# Reshaping a nanobody against an OmpR/PhoB-type domain

Let's begin with a leucine. It sits in a helix near the N-terminus of our target, an OmpR/PhoB-type domain-containing protein from Erysipelotrichaceae, and our starting nanobody rests two side chains against it. Everything we will see, structures and binding effects alike, is computed, however believable it looks, and none of it is measured.

Here is the target: MNQNLENAIVLQDGLFYDPDLEEIVFNEKKLPLTFSQQKVVRTLLDQKGAVVNRKALMQELWQTDTYISEGSLTTCVSRLRSRLKNLGMPDPIRTKKGIGYYIP

And here is the starting nanobody: QVQLQESGGGLVQAGGSLRLSCAASGTISNILRTGWYRQAPGKERELVASILFNGRIDYADSVKGRFTISRDNAKNTVYLQMNSLKPEDTAVYYCAVTLVSQRTRNERTTYWGQGTQVTVSS

Structure prediction before any mutation:
């Protein structure tokens, strides 16, 4: 696979997202994203700085072959946050309680 | 702003070695790439070696096995160890750092040093 690192995006200070490999990178540590996590991260980055409501996020995930429920979005974000924490990476995703998520 | 200062250049006989250093000062965060480039008279500037944000290191084919890039993040310094030097390695060597700014929608800015001359005599 061609690794074009010119497309890397800063999520927050020191934390990169590599859209070509679908990985989050911090201090050269790499976290490969699952397909659902890729969709969430890309959707939040497309609207960086703005809250993306839960319905909009679920609609983006719905375009996959994966069966999607409301609990699946919460689980997806929660698992991503746990993976980040376990690797000592900062969490770039903020929650707007009752509304949705965003990357500032 | 980032300022880069190269050192370690000079005149050396073929087969010899030099070690280049590039010290970075200023506000340094979100480094996408750090590397060494060179430009010989009448030629375009070319990549010699680079270290990417994910730790990947790339070398020009002409220097593989002879040159080694490394960095010391505590000192904000990148090095180029050049062994088995050849006359065709003669060039001005430039240090470059590419940063990504979160506040400018991930705009990329490349800062360059002033260059250091490496001359390899036969």
């Amino acid at each position: 696979m061609n690794q074009n690192l010119e497309n890397a995006i800063v999520l927050q200070d020191g934390l990169f997202y590599d859209p070509d490999l679908e990985e989050i990178v911090f201090n050269e540590k790499k976290l490969p994203l699952t397909f659902s996590q890729q969709k969430v991260v890309r959707t939040l980055l497309d609207q960086k700085g703005a809250v993306v409501n839960r319905k909009a996020l679920m609609q983006e995930l719905w375009q996959t072959d994966t069966y999607i429920s409301e609990g699946s979005l919460t689980t997806c974000v929660s698992r991503l946050r746990s993976r980040l924490k376990n690797l000592g990476m900062p969490d770039p995703i903020r929650t707007k309680k009752g509304i949705g998520y965003y990357i500032p | 702003q980032v300022q880069l200062q190269e050192s370690g250049g000079g005149l050396v006989q073929a087969g010899g070695s030099l070690r280049l250093s590039c010290a970075a000062s200023g506000t340094i965060s979100n480094i996408l790439r750090t590397g060494w480039y060179r430009q010989a008279p009448g030629k375009e500037r070319e990549l010699v070696a680079s270290i990417l944000f994910n730790g990947r290191i790339d070398y020009a084919d002409s220097v593989k096995g002879r040159f080694t890039i490394s960095r010391d993040n505590a000192k904000n310094t990148v090095y180029l160890q050049m062994n088995s030097l050849k006359p065709e390695d003669t060039a001005v060597y430039y240090c470059a750092v590419t940063l990504v700014s979160q506040r400018t929608r991930n705009e990329r800015t490349t800062y360059w040093g002033q260059g250091t001359q490496v001359t390899v005599s036969s």

We number each chain sequentially, without an antibody numbering scheme. That leucine is the target's L5, and with A8, F16 and V25 it forms a hydrophobic patch beneath the nanobody's CDR2. CDR1 and CDR3 meet the target around V10, while framework residue R71 makes a salt bridge to the target's E28. Each step mutates the best design so far, which we call the parent.

## N54W+G55N

We start in CDR2 with N54W+G55N, which is predicted to weaken binding severely. In the parent, N54 only grazes the target's L5, V25, E28 and K30, and G55 just reaches E28. The mutant has no reliable pose, so we have no new contacts to read. Perhaps tryptophan is too bulky, or the loop needs glycine's flexibility. We keep the parent.

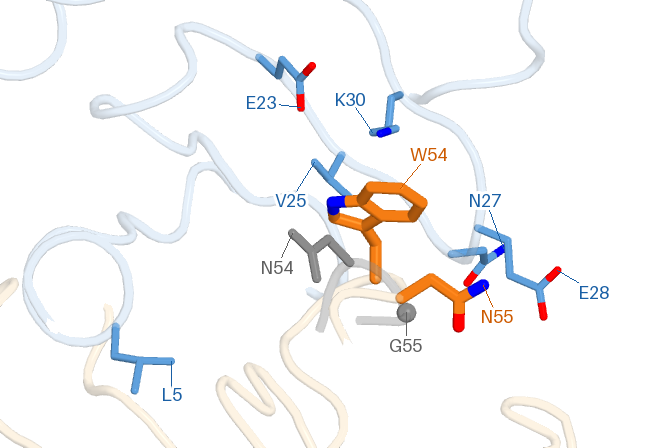
N54W+G55N near the target's L5, V25, E28 and K30, with old side chains in gray, new ones in orange and target residues in blue. In every panel, a dashed line is a polar contact in that particular model; the discussion ignores those that don't recur across predictions.

## L52Y

L52Y, also in CDR2, is predicted to strengthen binding. The old leucine lies against the target's L5; tyrosine keeps that contact and adds a hydrogen bond to the target's E6. The nanobody's L32 now meets E6 too, and its N54 and R56 settle against L5. A ring tipped with a hydroxyl seems well suited to a hydrophobic residue with an acidic neighbor. This becomes our parent.

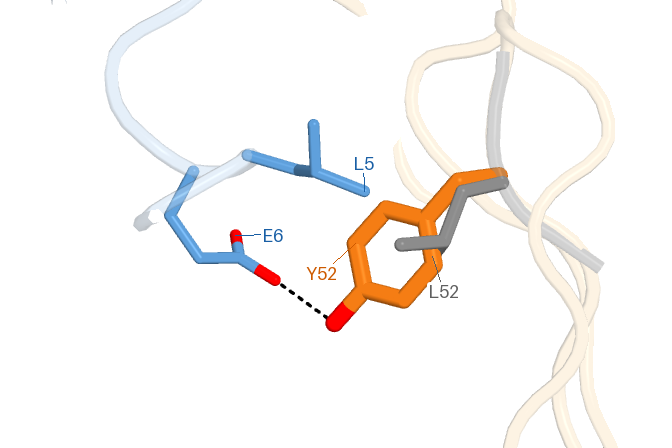
L52Y beside the target's L5 and E6.

## F53M+N54Y

With F53M+N54Y, we get a large predicted weakening of binding. The parent's F53 covers the target's L5, A8, F16 and V25, and N54 leans on L5 and V25. The mutant again lacks a dependable pose. Trading a flat ring for a flexible chain could loosen the patch, and tyrosine could crowd its edge, but we cannot separate the two. Both are dropped.

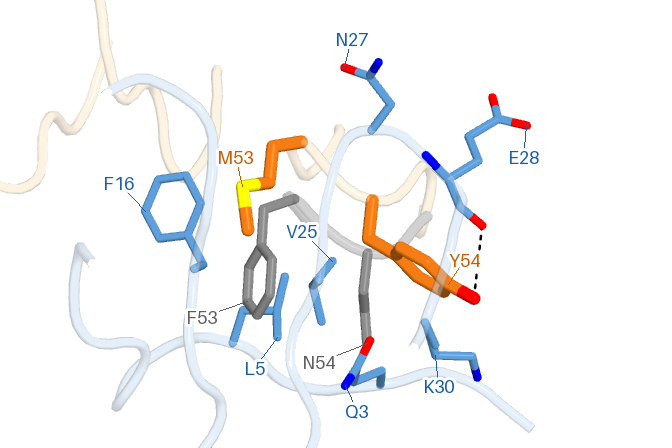
F53M+N54Y among the target's L5, F16, V25 and nearby residues.

## S29H+R105Q

S29H+R105Q is predicted to leave binding about the same. In CDR1, serine hardly reaches the target's D13, whereas histidine lies against it and forms a hydrogen bond. In CDR3, glutamine gives up arginine's faint contact with the target's K48 and G49. Either both effects are small or they cancel, and the parent stays.

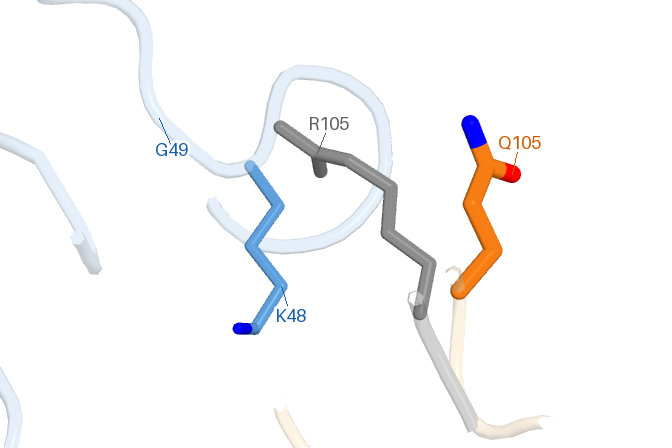
R105Q near the target's K48 and G49.

## S29M+N54I+R105D

Now take S29M+N54I+R105D, where binding is predicted to weaken sharply. M29 rests on the target's D13, I54 adds the target's K30 to its contacts with L5 and V25, and the nanobody's N30 reaches F16. D105 makes no lasting contact. These contacts do not explain the loss. Branched isoleucine might strain CDR2, or the charge reversal at 105 might be costly. We discard all three.

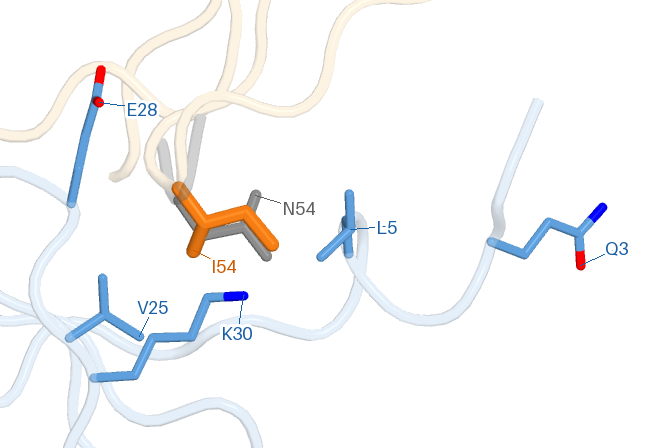
N54I near the target's L5, V25, E28 and K30.

## N30S+G55H

The pair N30S+G55H is predicted to weaken binding. In CDR1, serine preserves asparagine's contact with the target's V10 and its hydrogen bond to the G14 backbone, while adding contact with F16 and a hydrogen bond to D13. But H55 presses against the target's E28, and the salt bridge from the nanobody's R71 disappears. That loss is a plausible cause, though not an isolated one. The parent stands.

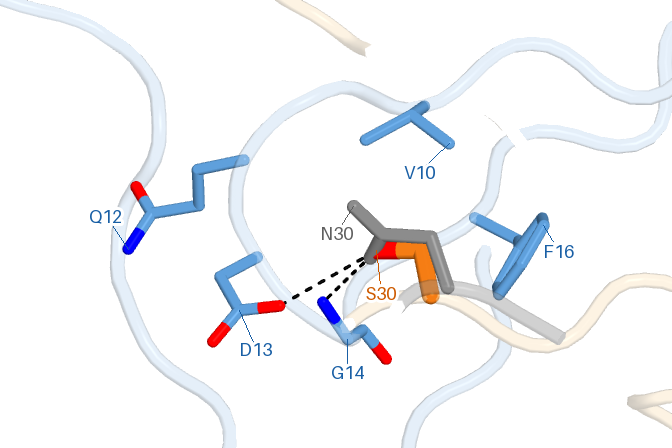
N30S beside the target's V10, D13, G14 and F16.

## F53Y+R56T

For F53Y+R56T, both in CDR2, the prediction is stronger binding. Tyrosine covers the same four hydrophobic target residues as phenylalanine and adds a hydrogen bond to the target's D18. Threonine maintains arginine's contact with the target's L5, using a shorter, uncharged side chain that may be easier to hold in place. Either could be responsible, and we carry both forward.

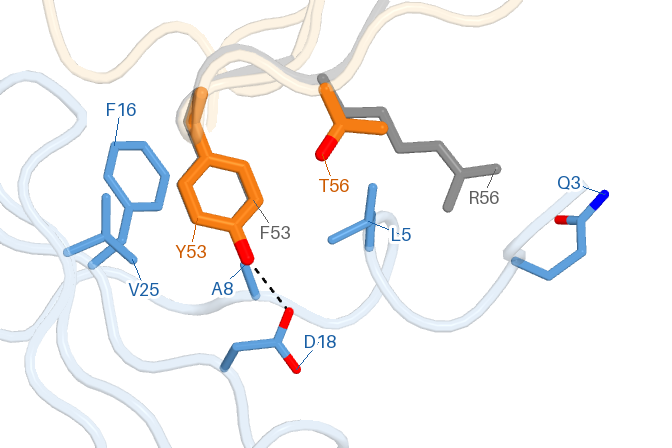
F53Y+R56T with the target's L5, A8, F16, D18 and V25.

## R33K+N106R+R108K

R33K+N106R+R108K is predicted to strengthen binding. In CDR1, K33 keeps arginine's salt bridge to the target's E6, with less packing. In CDR3, R106 stays against the target's I9 but loses asparagine's hydrogen bond to the V10 backbone. K108 retains a hydrogen bond to the E6 backbone, gives up the one to A8, and lies against E6.

So where is the gain? Look at the unmutated R105, which now pairs backbone to backbone with the target's V10 and rests against it. The nanobody's V100 also reaches F16, while Q102 leaves V10. CDR3 appears to reseat along the target's strand, although we cannot credit any one mutation. The triple mutant is our new parent.

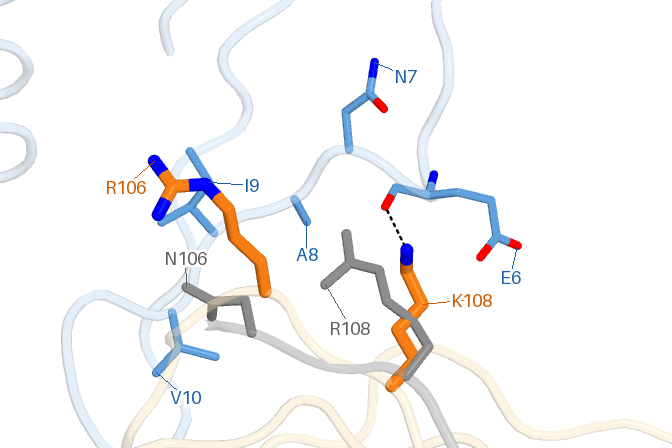
N106R+R108K along the target's E6, N7, A8, I9 and V10.

## I31V+R105V

Binding is predicted to weaken with I31V+R105V. In CDR1, either residue at 31 merely brushes the target's F16. The parent's R105, however, lies against the target's I9, V10 and L45 and hydrogen-bonds to the backbones of V10, L11, I103 and P104. Valine touches only I9 and K48 and makes none of those bonds.

The nanobody's K33 gains packing with E6, and Q102 picks up V10 and a hydrogen bond to K48, apparently without making up the difference. Losing arginine is the likely cost. Replacing it looks harmless in S29H+R105Q, but in that parent it is scarcely engaged. We keep I31 and R105.

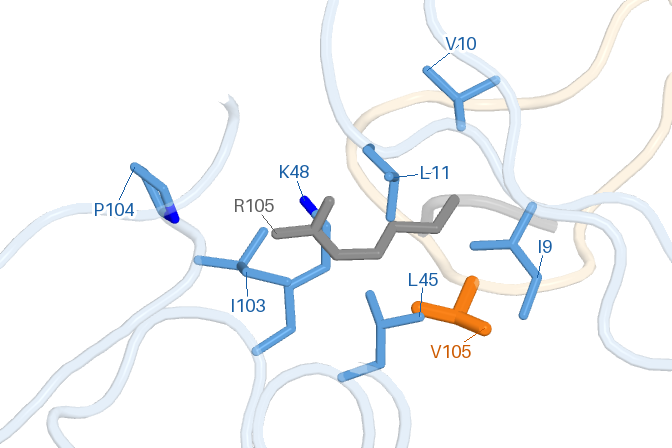
R105V among the target's I9, V10, L11, L45, K48, I103 and P104.

## Y53F

Reverting with Y53F makes no appreciable difference to predicted binding. Both rings cover the target's L5, A8, F16 and V25, and the current parent no longer shows the hydrogen bond to D18. We infer that the ring matters more than its hydroxyl here. That hints at a role for R56T in the earlier gain, though the background has changed. Y53 stays.

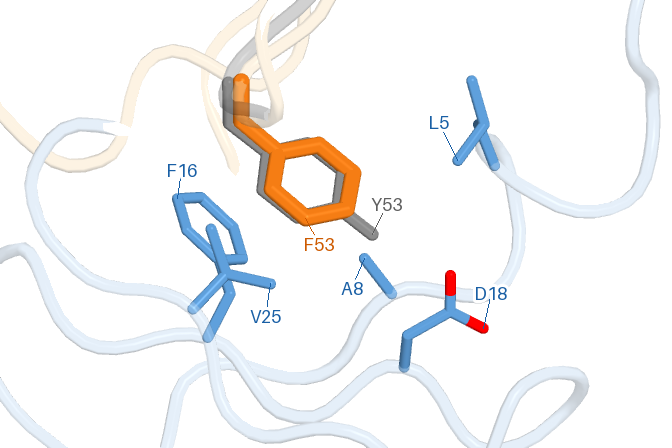
Y53F beside the target's L5, A8, F16, D18 and V25.

## N54H+G55Y

N54H+G55Y is predicted to weaken binding greatly. Histidine adds the target's L5 to asparagine's contact with V25, and tyrosine lies against the target's N27 and E28. Once more, a side chain at 55 coincides with losing the salt bridge between the nanobody's R71 and E28. The new packing seems a poor exchange, and we leave both mutations behind.

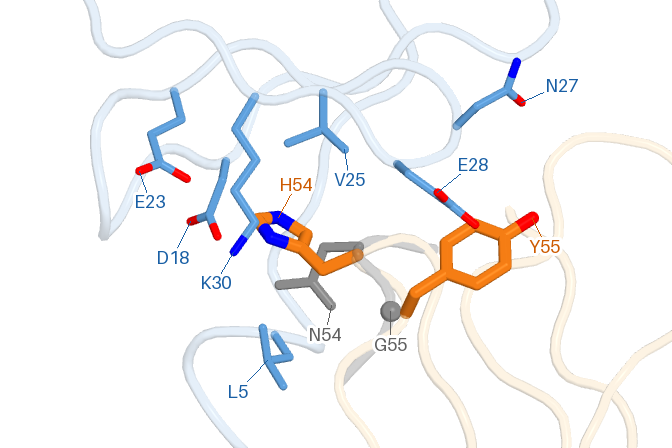
N54H+G55Y near the target's L5, V25, N27 and E28.

## Y53F+Q102G

Combine Y53F+Q102G, and predicted binding weakens. The ring at 53 keeps its contacts. In CDR3, glutamine rests against the target's Q12 and hydrogen-bonds to the D13 backbone, while glycine holds on to neither. Since Y53F alone is neutral in this same parent, we can reasonably blame Q102G, through lost contacts or a floppier loop. The parent is retained.

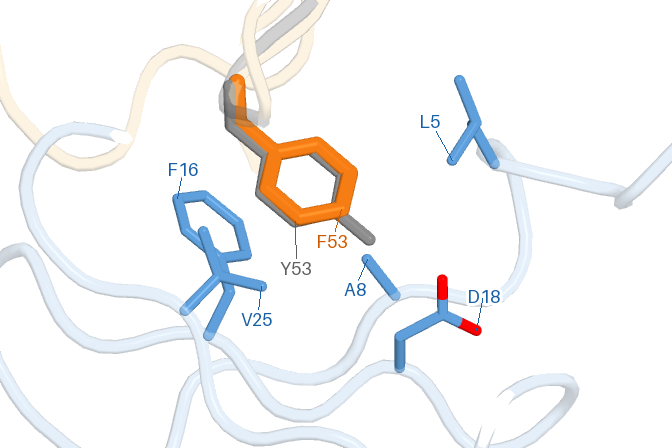
Y53F with the target's L5, A8, F16, D18 and V25.

## L99Q

L99Q leaves predicted binding essentially unchanged. Neither leucine nor glutamine at this CDR3 position makes steady contact with the target, which probably explains why a polar replacement is tolerated. We stay with leucine.

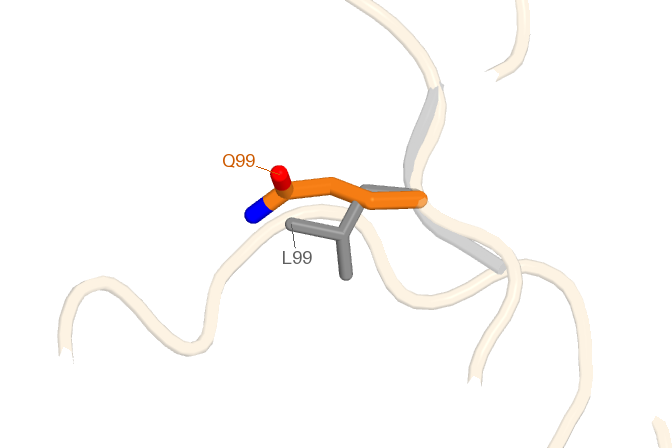
L99Q, with no target residue close enough to be drawn.

## E107D

With E107D, binding is predicted to hold roughly steady. This shortens a CDR3 side chain while preserving its charge, and neither version engages the target consistently. There seems little to gain or lose, so E107 remains.

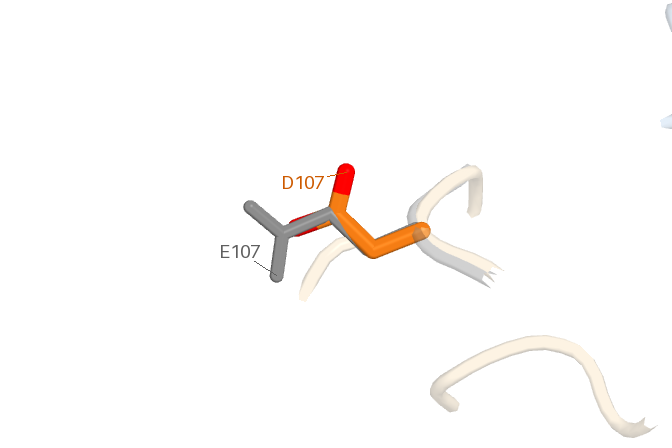
E107D, with no target residue near enough to show.

## S29T

S29T, in CDR1, has little predicted effect on binding. Threonine hydrogen-bonds to the target's D13, which serine only skims. As with histidine here, the extra bond brings no clear benefit, perhaps because water serves that aspartate equally well. We keep serine.

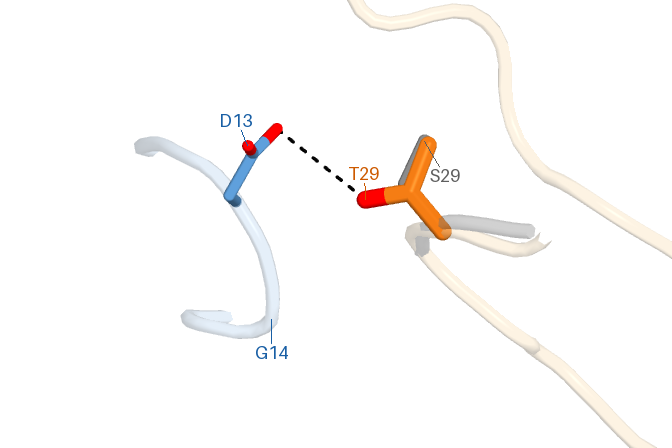
S29T beside the target's D13 and G14.

## N30K+G55H

N30K+G55H is predicted to weaken binding. Lysine keeps the contact with the target's V10 and gains packing and a backbone hydrogen bond at D13, but loses asparagine's bond to G14. The nanobody's S29 moves against D13, and Q102 loses its bond there.

H55 touches the target's N27 and E28 and even hydrogen-bonds to E28, yet the R71 salt bridge is gone again. Both G55H designs share that loss, which casts suspicion on position 55, though each also changes position 30. Neither mutation is kept.

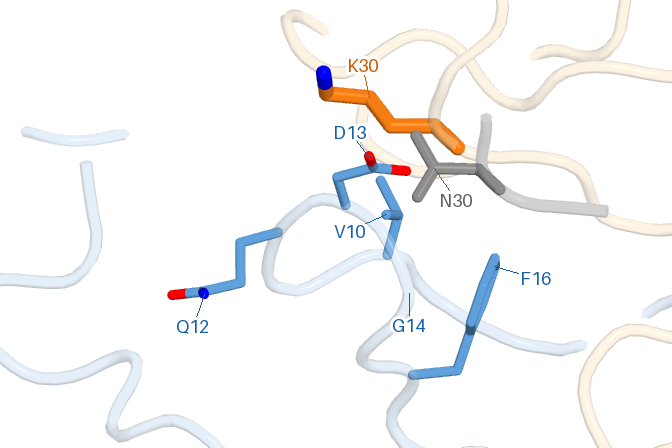
N30K near the target's V10, Q12, D13, G14 and F16.

## The resulting design

Our best design carries R33K+L52Y+F53Y+R56T+N106R+R108K. It is predicted to bind much more strongly than the start, with a confidently modelled interface.

Here is its sequence: QVQLQESGGGLVQAGGSLRLSCAASGTISNILKTGWYRQAPGKERELVASIYYNGTIDYADSVKGRFTISRDNAKNTVYLQMNSLKPEDTAVYYCAVTLVSQRTRREKTTYWGQGTQVTVSS

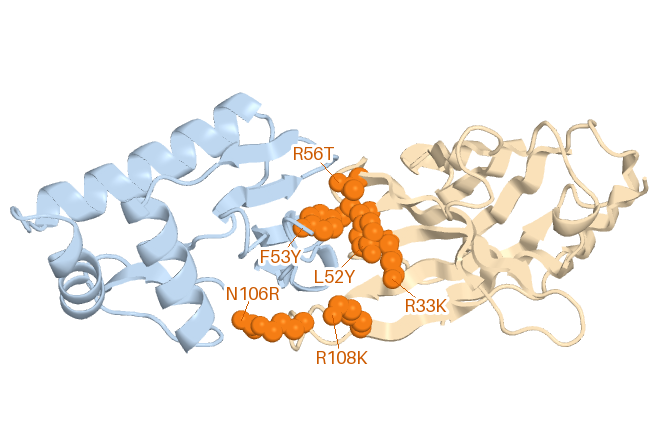
The whole final complex, with the target in pale blue, the nanobody in pale orange and side chains that differ from the start as orange spheres.

## What this target wants

The predictions favor an aromatic ring at nanobody position 53, phenylalanine or tyrosine, over the target's L5, A8, F16 and V25. They favor tyrosine at 52, spanning the target's L5 and E6, and our best design surrounds that pair with T56, L32, K33 and K108.

Along the target's I9 to G14, they favor arginine at 105 for its backbone hydrogen bonds and glutamine at 102, accompanied by N30, V100 and R106. Nanobody positions 29, 99 and 107 appear tolerant of the changes tried.

What should we avoid? Stripping away R105 or Q102 once they are engaged looks costly. So does replacing N54 or G55: every design that does so is predicted to bind more weakly, although neither is ever changed alone. The predictions favor keeping that part of CDR2 small, leaving room for the nanobody's R71 to reach the target's E28.